The target is an N-acetyltransferase domain-containing protein from Micrococcales.

Target sequence: MIEREDQLIGDVMLRIEDGWAQAEVAEQGRGVQAELGWTLDPAHQGRGYATEALRAVIGACFTQLGLRRVHAGCFAANEPSWRVMERLGMRREEHSRKTGLHRSGEWMDGMNYGLLAEEWRG

Starting nanobody, numbered sequentially: EVQLVESGGGVVQPGGSLRLSCAASGSTFNILNMAWYRQAPGKQRELVALIISAGFRVSADSVKGRFTISRVNAKDTVYLQMNSLRPEDTALYYCYMEQRVDDEDREYWGQGTLVTVSS

Folding the sequences together gives this model.
Amino acid sequence: MIEREDQLIGDVMLRIEDGWAQAEVAEQGRGVQAELGWTLDPAHQGRGYATEALRAVIGACFTQLGLRRVHAGCFAANEPSWRVMERLGMRREEHSRKTGLHRSGEWMDGMNYGLLAEEWRG
Amino acid sequence: EVQLVESGGGVVQPGGSLRLSCAASGSTFNILNMAWYRQAPGKQRELVALIISAGFRVSADSVKGRFTISRVNAKDTVYLQMNSLRPEDTALYYCYMEQRVDDEDREYWGQGTLVTVSS
Repeated sequence: MIEREDQLIGDVMLRIEDGWAQAEVAEQGRGVQAELGWTLDPAHQGRGYATEALRAVIGACFTQLGLRRVHAGCFAANEPSWRVMERLGMRREEHSRKTGLHRSGEWMDGMNYGLLAEEWRG
Repeated sequence: EVQLVESGGGVVQPGGSLRLSCAASGSTFNILNMAWYRQAPGKQRELVALIISAGFRVSADSVKGRFTISRVNAKDTVYLQMNSLRPEDTALYYCYMEQRVDDEDREYWGQGTLVTVSS
């Protein structure tokens, strides 16, 4: 949930995940990364709110929670969303073909972005 | 230097409410981010709520609609209002503050205040 001046601006999702690990070392991969998601109320788009909120959350993930990696996805057509991820220094790791069912009924391409703790500079 | 003192923890029945407070003292200029974290026995520490200097508040999905972080700007005090408490909210709750001094970020933690939600 993202709010300013008690006004709901949008939502942030933070889901702690296990990393992909071979069975022999699965315990070392528990709870080491997070998936991020967010939505903004259309009335508040274009004001930098998502970038500021996500910067703070990513900082907490790396500095206070000790996670090794964060990632986030969106539809490829959602340029405002993936531009936020690029402004945060995240790397495009995947462009997938027609993997997401949009509310219009169409299957659309997806983008996934990642960021490692060692890449985070604040 | 900044010292953080939490208060307000305790034992409460499910559905009850508590209000945690965290008072900052010392050289409390340029406090940028304030947050509450929690850690239950045997679990990883998690972010509960965060407020940044621009006034945005972020809360974890697990407490969405139930917990509200707030601050009193003139006193560098941060609160966590906890409503509709559930047994899974049982944890040690830590206050966190981040201070910018010159080009450096300094991090401060409170000692933690225990919240127990049980019948």

The structures and binding effects below may be plausible, but all are computed and none has been measured.

R57K+V58R+E107D is predicted to bind worse than its parent, the starting nanobody. In the parent, CDR2 residue R57 pairs its backbone with target E3 and forms salt bridges to target E3 and D6. Its neighbor V58 rests against target V12, while E107 in CDR3 hydrogen-bonds to target Q64. The variant cannot be placed reliably on the target. A long, charged arginine may suit the valine's hydrophobic contact poorly, but the three mutations cannot be separated.

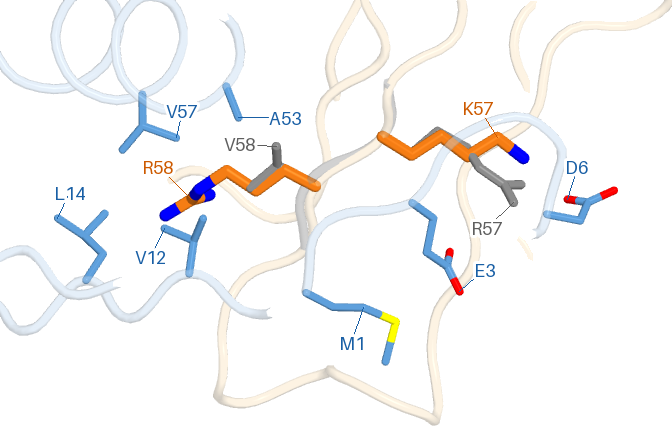
R57K and V58R near target E3, D6 and V12, overlaid on the parent's pose, with old side chains gray, new ones orange and target residues blue. Dashes in these pictures mark polar contacts in a single prediction; the text counts only contacts that most of the models share.

L50F+F56L, also made from the starting nanobody, is a poorer predicted binder. Both positions lie in CDR2, where L50 meets the small target A56 and F56 lies against target R4, I9, Y49 and E52. No dependable complex emerges. Both new residues are hydrophobic, so the trouble may be shape: added bulk at 50, a lost ring at 56, or both.

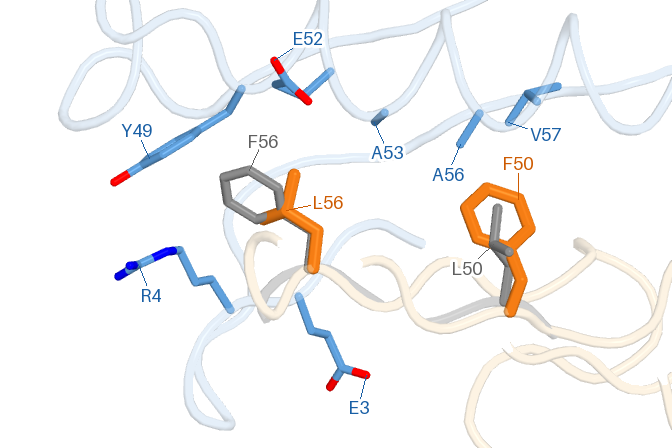
L50F and F56L near target R4, Y49, E52 and A56.

A54S is predicted to improve binding and becomes the parent. The CDR2 alanine hydrogen-bonds through its backbone to target R4, whereas the serine only grazes target Y49 and E52. A small hydroxyl may suit these polar neighbors, though such light contact hardly explains the gain. Nearby contacts change too: R57 leaves target E3, and binder S59 now pairs its backbone with target V12 and L14 instead of M1.

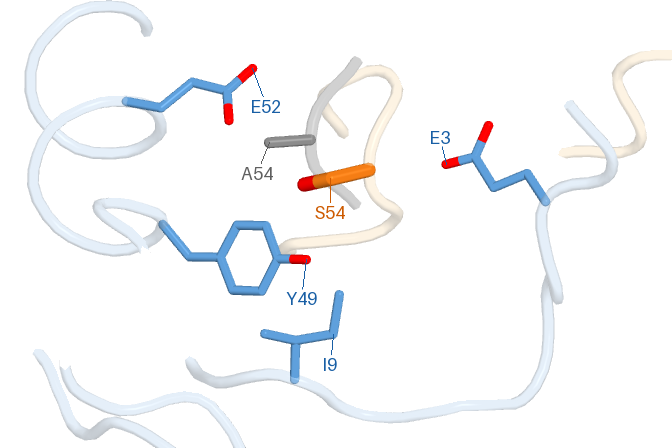
A54S near target E3, Y49 and E52, with the earlier binder overlaid on the variant's pose.

R57I leaves predicted binding about the same, so the parent stays. Here the arginine only brushes target L8, G10 and V12, and the isoleucine makes a backbone hydrogen bond with V12. Such a bond needs no particular side chain, and the charge seems dispensable in this pose.

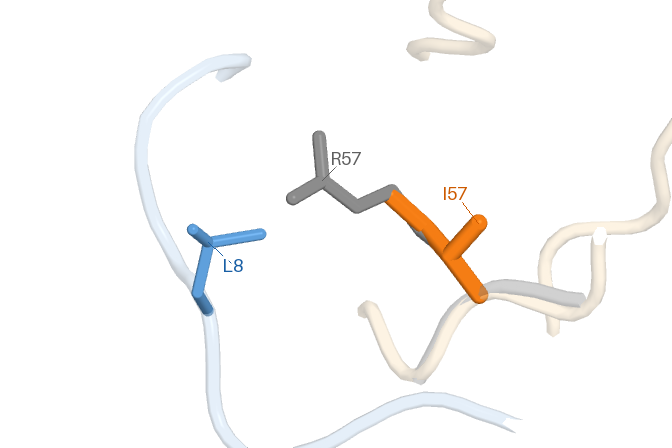
R57I beside target L8.

S53F+F56Y+E107D is predicted to impair binding. Position 53 in CDR2 skims target E52 as either serine or phenylalanine. Y56 keeps the old ring's contacts with target I9, G10, V12, Y49 and A53, adds D11 and A50, and hydrogen-bonds to the backbone of target T39. D107 still bonds to target Q64, and binder L50 gains contact with target V57. However, Y96 in CDR3 loses its hydrogen bond to Q64, which may offset these additions. More contacts need not mean a better design.

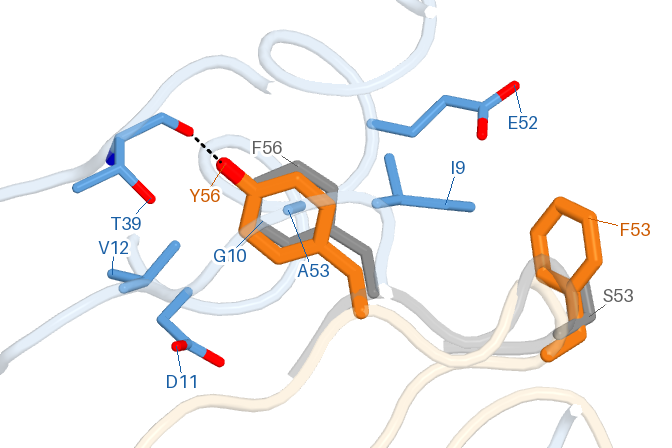
S53F and F56Y near target I9, V12, T39, E52 and A53.

With I52F+E107Y, the nanobody is predicted to bind far worse. In the parent, CDR2 residue I52 sits against E52 and A53 on a target helix, and E107 bonds to target Q64. The variant has no trustworthy docked structure. Large rings may be hard to fit at these sites, though either mutation could be responsible.

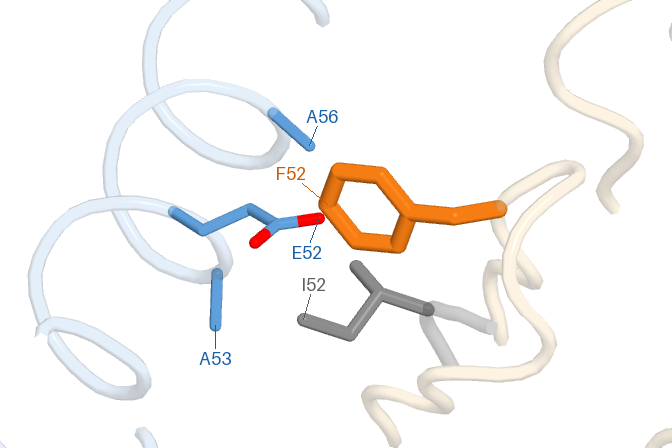
I52F near target E52, A53 and A56.

L50F+R57K is a much poorer predicted binder. It replaces the leucine lying against target A56 and an arginine that only just reaches the target, and its placement is uncertain. Since position 57 tolerates isoleucine in this parent, suspicion leans toward the bulky F50, although that mutation is never tested alone.

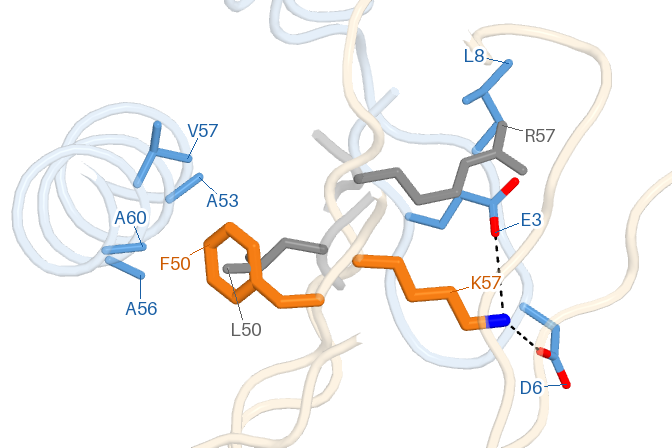
L50F and R57K near target D6, L8, A56 and V57.

V58N alone is predicted to impair binding severely. The parent's valine nestles against target V12 and V57, and with asparagine no convincing complex forms in the model. The two side chains are similar in size, so polarity is the likely problem: an amide between valines gives up water without finding good hydrogen-bond partners.

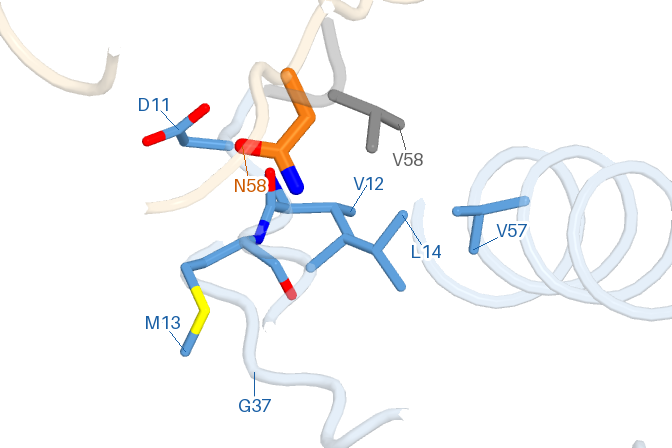
V58N near target V12, L14 and V57, overlaid on the parent's pose.

S54L+S59P+Y96S is also predicted to bind far worse. In the parent, S54 lies near target Y49 and E52, S59 pairs its backbone with target V12 and L14, and Y96 both leans on and hydrogen-bonds to target Q64. The variant's position is unresolved, and each mutation offers a possible reason. Leucine adds nonpolar bulk near a charge, proline lacks the backbone NH used in strand pairing, and serine has far less reach than tyrosine.

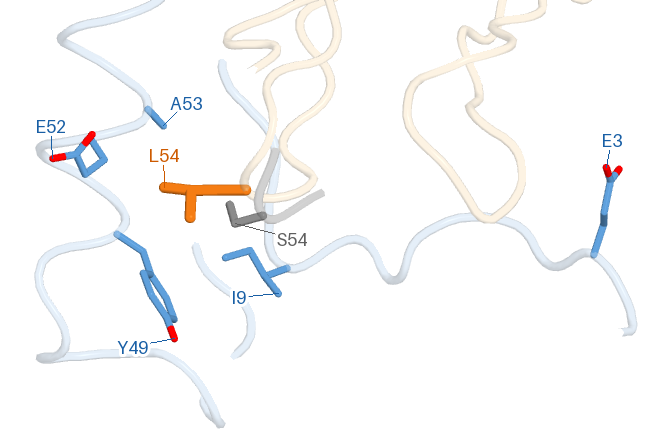
S54L near target E3, Y49 and E52.

R100E+E107H is a better predicted binder and becomes the parent, retaining A54S. Both mutations are in CDR3. Position 100 has no lasting target contact before or after, and H107 trades the glutamate's hydrogen bond to target Q64 for a glancing touch. The contacts do not account for the gain, but they suggest that this bond is not essential.

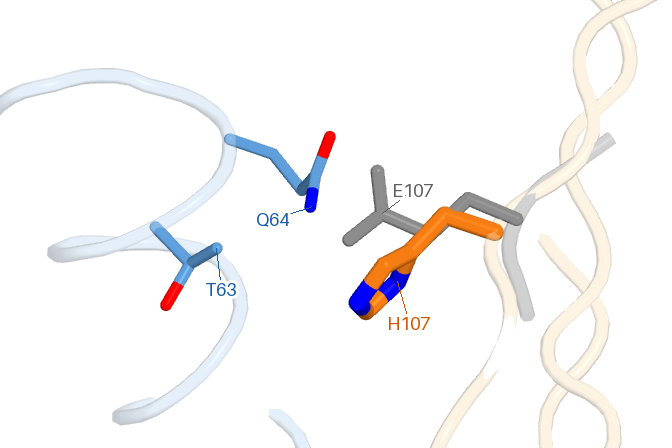
E107H beside target T63 and Q64.

N33T+S53R is predicted to impair binding greatly. The original residues are peripheral, with N33 in CDR1 grazing target A56 and S53 grazing target E52. Arginine might seem a natural partner for that glutamate, yet the variant yields no reliable pose. The parent's faint contacts leave the loss unexplained.

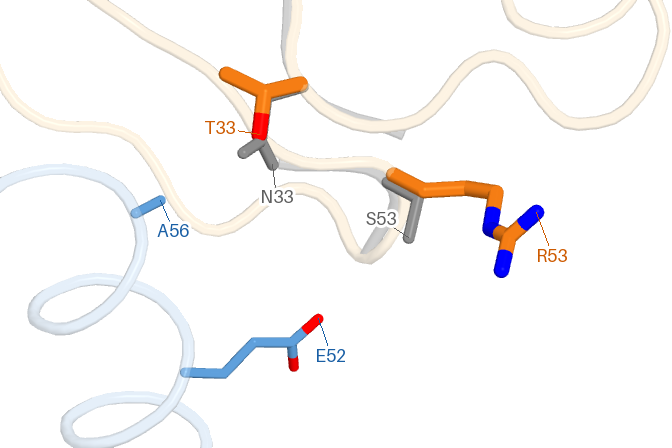
N33T and S53R near target E52 and A56, overlaid on the parent's pose.

R57S+V58I is predicted to bind much worse. In this parent, R57 lies against target L8, and V58 still meets target V12 and V57. The variant cannot be docked with any certainty. Serine may be too short to cover the leucine, or isoleucine's extra carbon may crowd the valines.

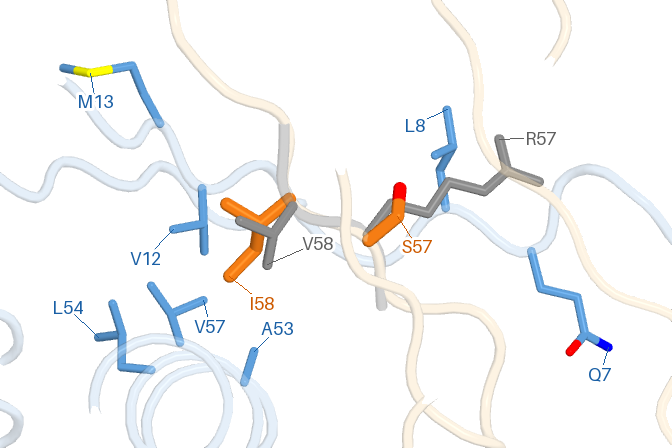
R57S and V58I near target L8, V12 and V57, overlaid on the parent's pose.

N33T+F56M is predicted to improve binding, and both mutations are carried forward. T33 loses the slight contact with target A56. F56 spans target I9 through V12, L40, Y49 and A53, whereas M56 settles against target I2, Y49, E52 and A53 as the pose shifts. On the binder, S54 gains a hydrogen bond to target E52, framework Y37 gains one to target Q64, and framework R45 now lies against target L65. In exchange, binder L47, I52 and V58 lose contact with target L14, A53 and V12, respectively. Flexible methionine may permit this seating, though its effect is not isolated. The presence of N33T here also suggests that S53R drove the earlier loss.

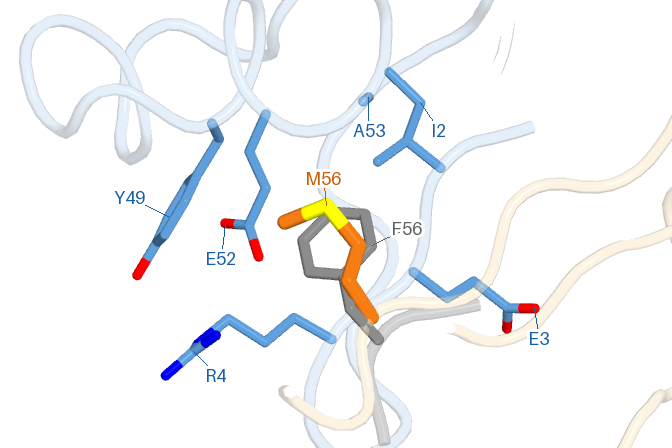
F56M near target I2, Y49, E52 and A53, with the earlier binder overlaid on the variant's pose.

F29S+E98D+D105T is a better predicted binder and takes over as parent. None of these positions, 29 in CDR1 or 98 and 105 in CDR3, contacts the target consistently before or after. Any benefit is presumably indirect, perhaps through loop shape or the removal of a negative charge.

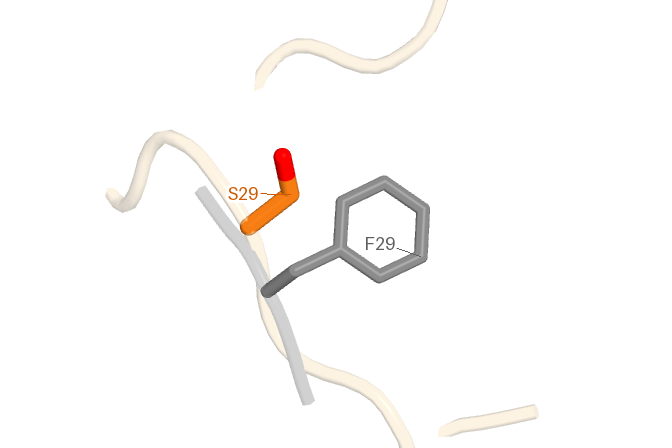
F29S, with no target residue close enough to be drawn.

R57F+S59D is predicted to bind far worse. In the parent's shifted pose, R57 again pairs its backbone with target E3 and forms salt bridges to target E3 and D6, while S59 pairs with the backbone of target M1. The variant has no credible placement. Removing a positive charge and adding a negative one probably suits this acidic stretch poorly. The earlier tolerance of R57I comes from a pose without those salt bridges.

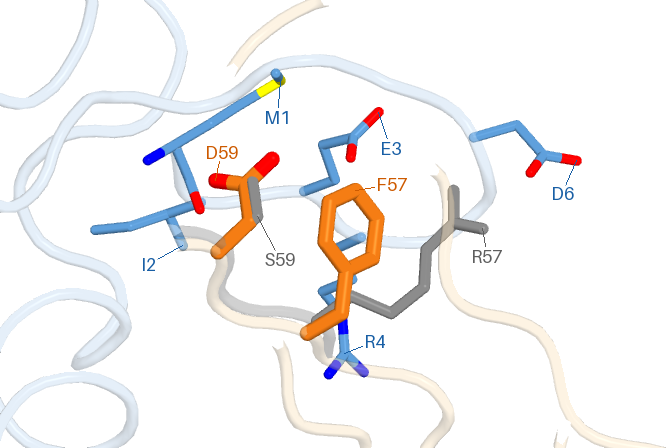
R57F and S59D near target M1, E3 and D6, overlaid on the parent's pose.

I52M+M56L+H107F is a poorer predicted binder. M52 keeps contact with target E52 and adds target A56, and F107 lies against target T63, where histidine only brushes T63 and Q64. L56 retains target I2, E52 and A53 but exchanges Y49 for R4. Branched leucine may fit against the tyrosine less well than methionine does, although the other mutations could contribute.

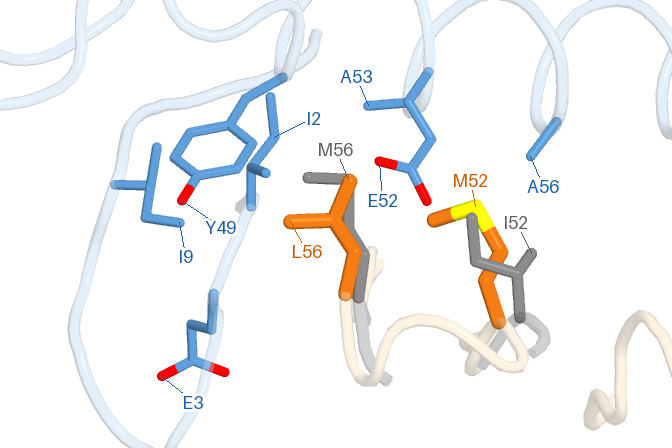
I52M and M56L near target I2, Y49, E52, A53 and A56.

The best design overall carries F29S+N33T+A54S+F56M+E98D+R100E+D105T+E107H. It is predicted to bind far better than the starting nanobody, and its interface is modelled with confidence.

Final sequence: EVQLVESGGGVVQPGGSLRLSCAASGSTSNILTMAWYRQAPGKQRELVALIISSGMRVSADSVKGRFTISRVNAKDTVYLQMNSLRPEDTALYYCYMDQEVDDETRHYWGQGTLVTVSS

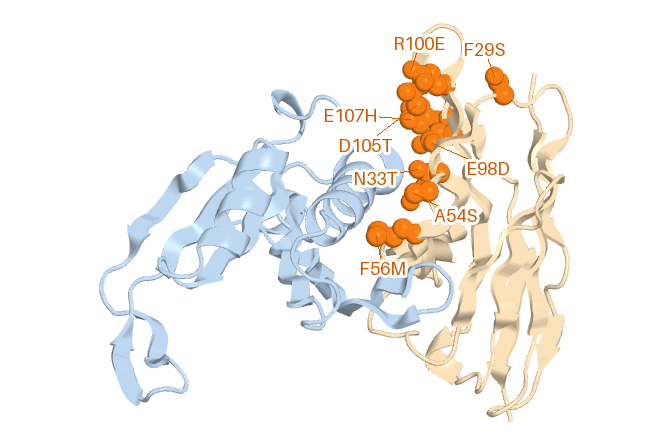
The final complex, with the target pale blue, the binder pale orange and side chains that differ from the start shown as orange spheres.

Against this target, the predictions favor a binder that combines three features. The first is backbone pairing with target M1 and E3 through binder S59 and R57, supported by positive side chains: R57 for target E3 and D6, and framework K64 for target D11. The second is a moderately sized hydrophobic surface against the target helix bearing Y49, E52, A53 and A56. Binder L50, I52, M56 and V58 supply it, with the small, polar S54 bonding to E52. The third is a cluster around target Q64 and L65, where binder Y37, R45, Y96 and W109 provide packing and hydrogen bonds, while binder Q44 bonds to the backbone of target G31.

The clearest thing to avoid is a polar replacement for binder V58. With less certainty, because they appear only in combinations, the predictions also disfavor aromatic rings at binder positions 50 and 52, large residues at 53 and 54, leucine at 56, proline or aspartate at 59, and loss of the tyrosine at 96.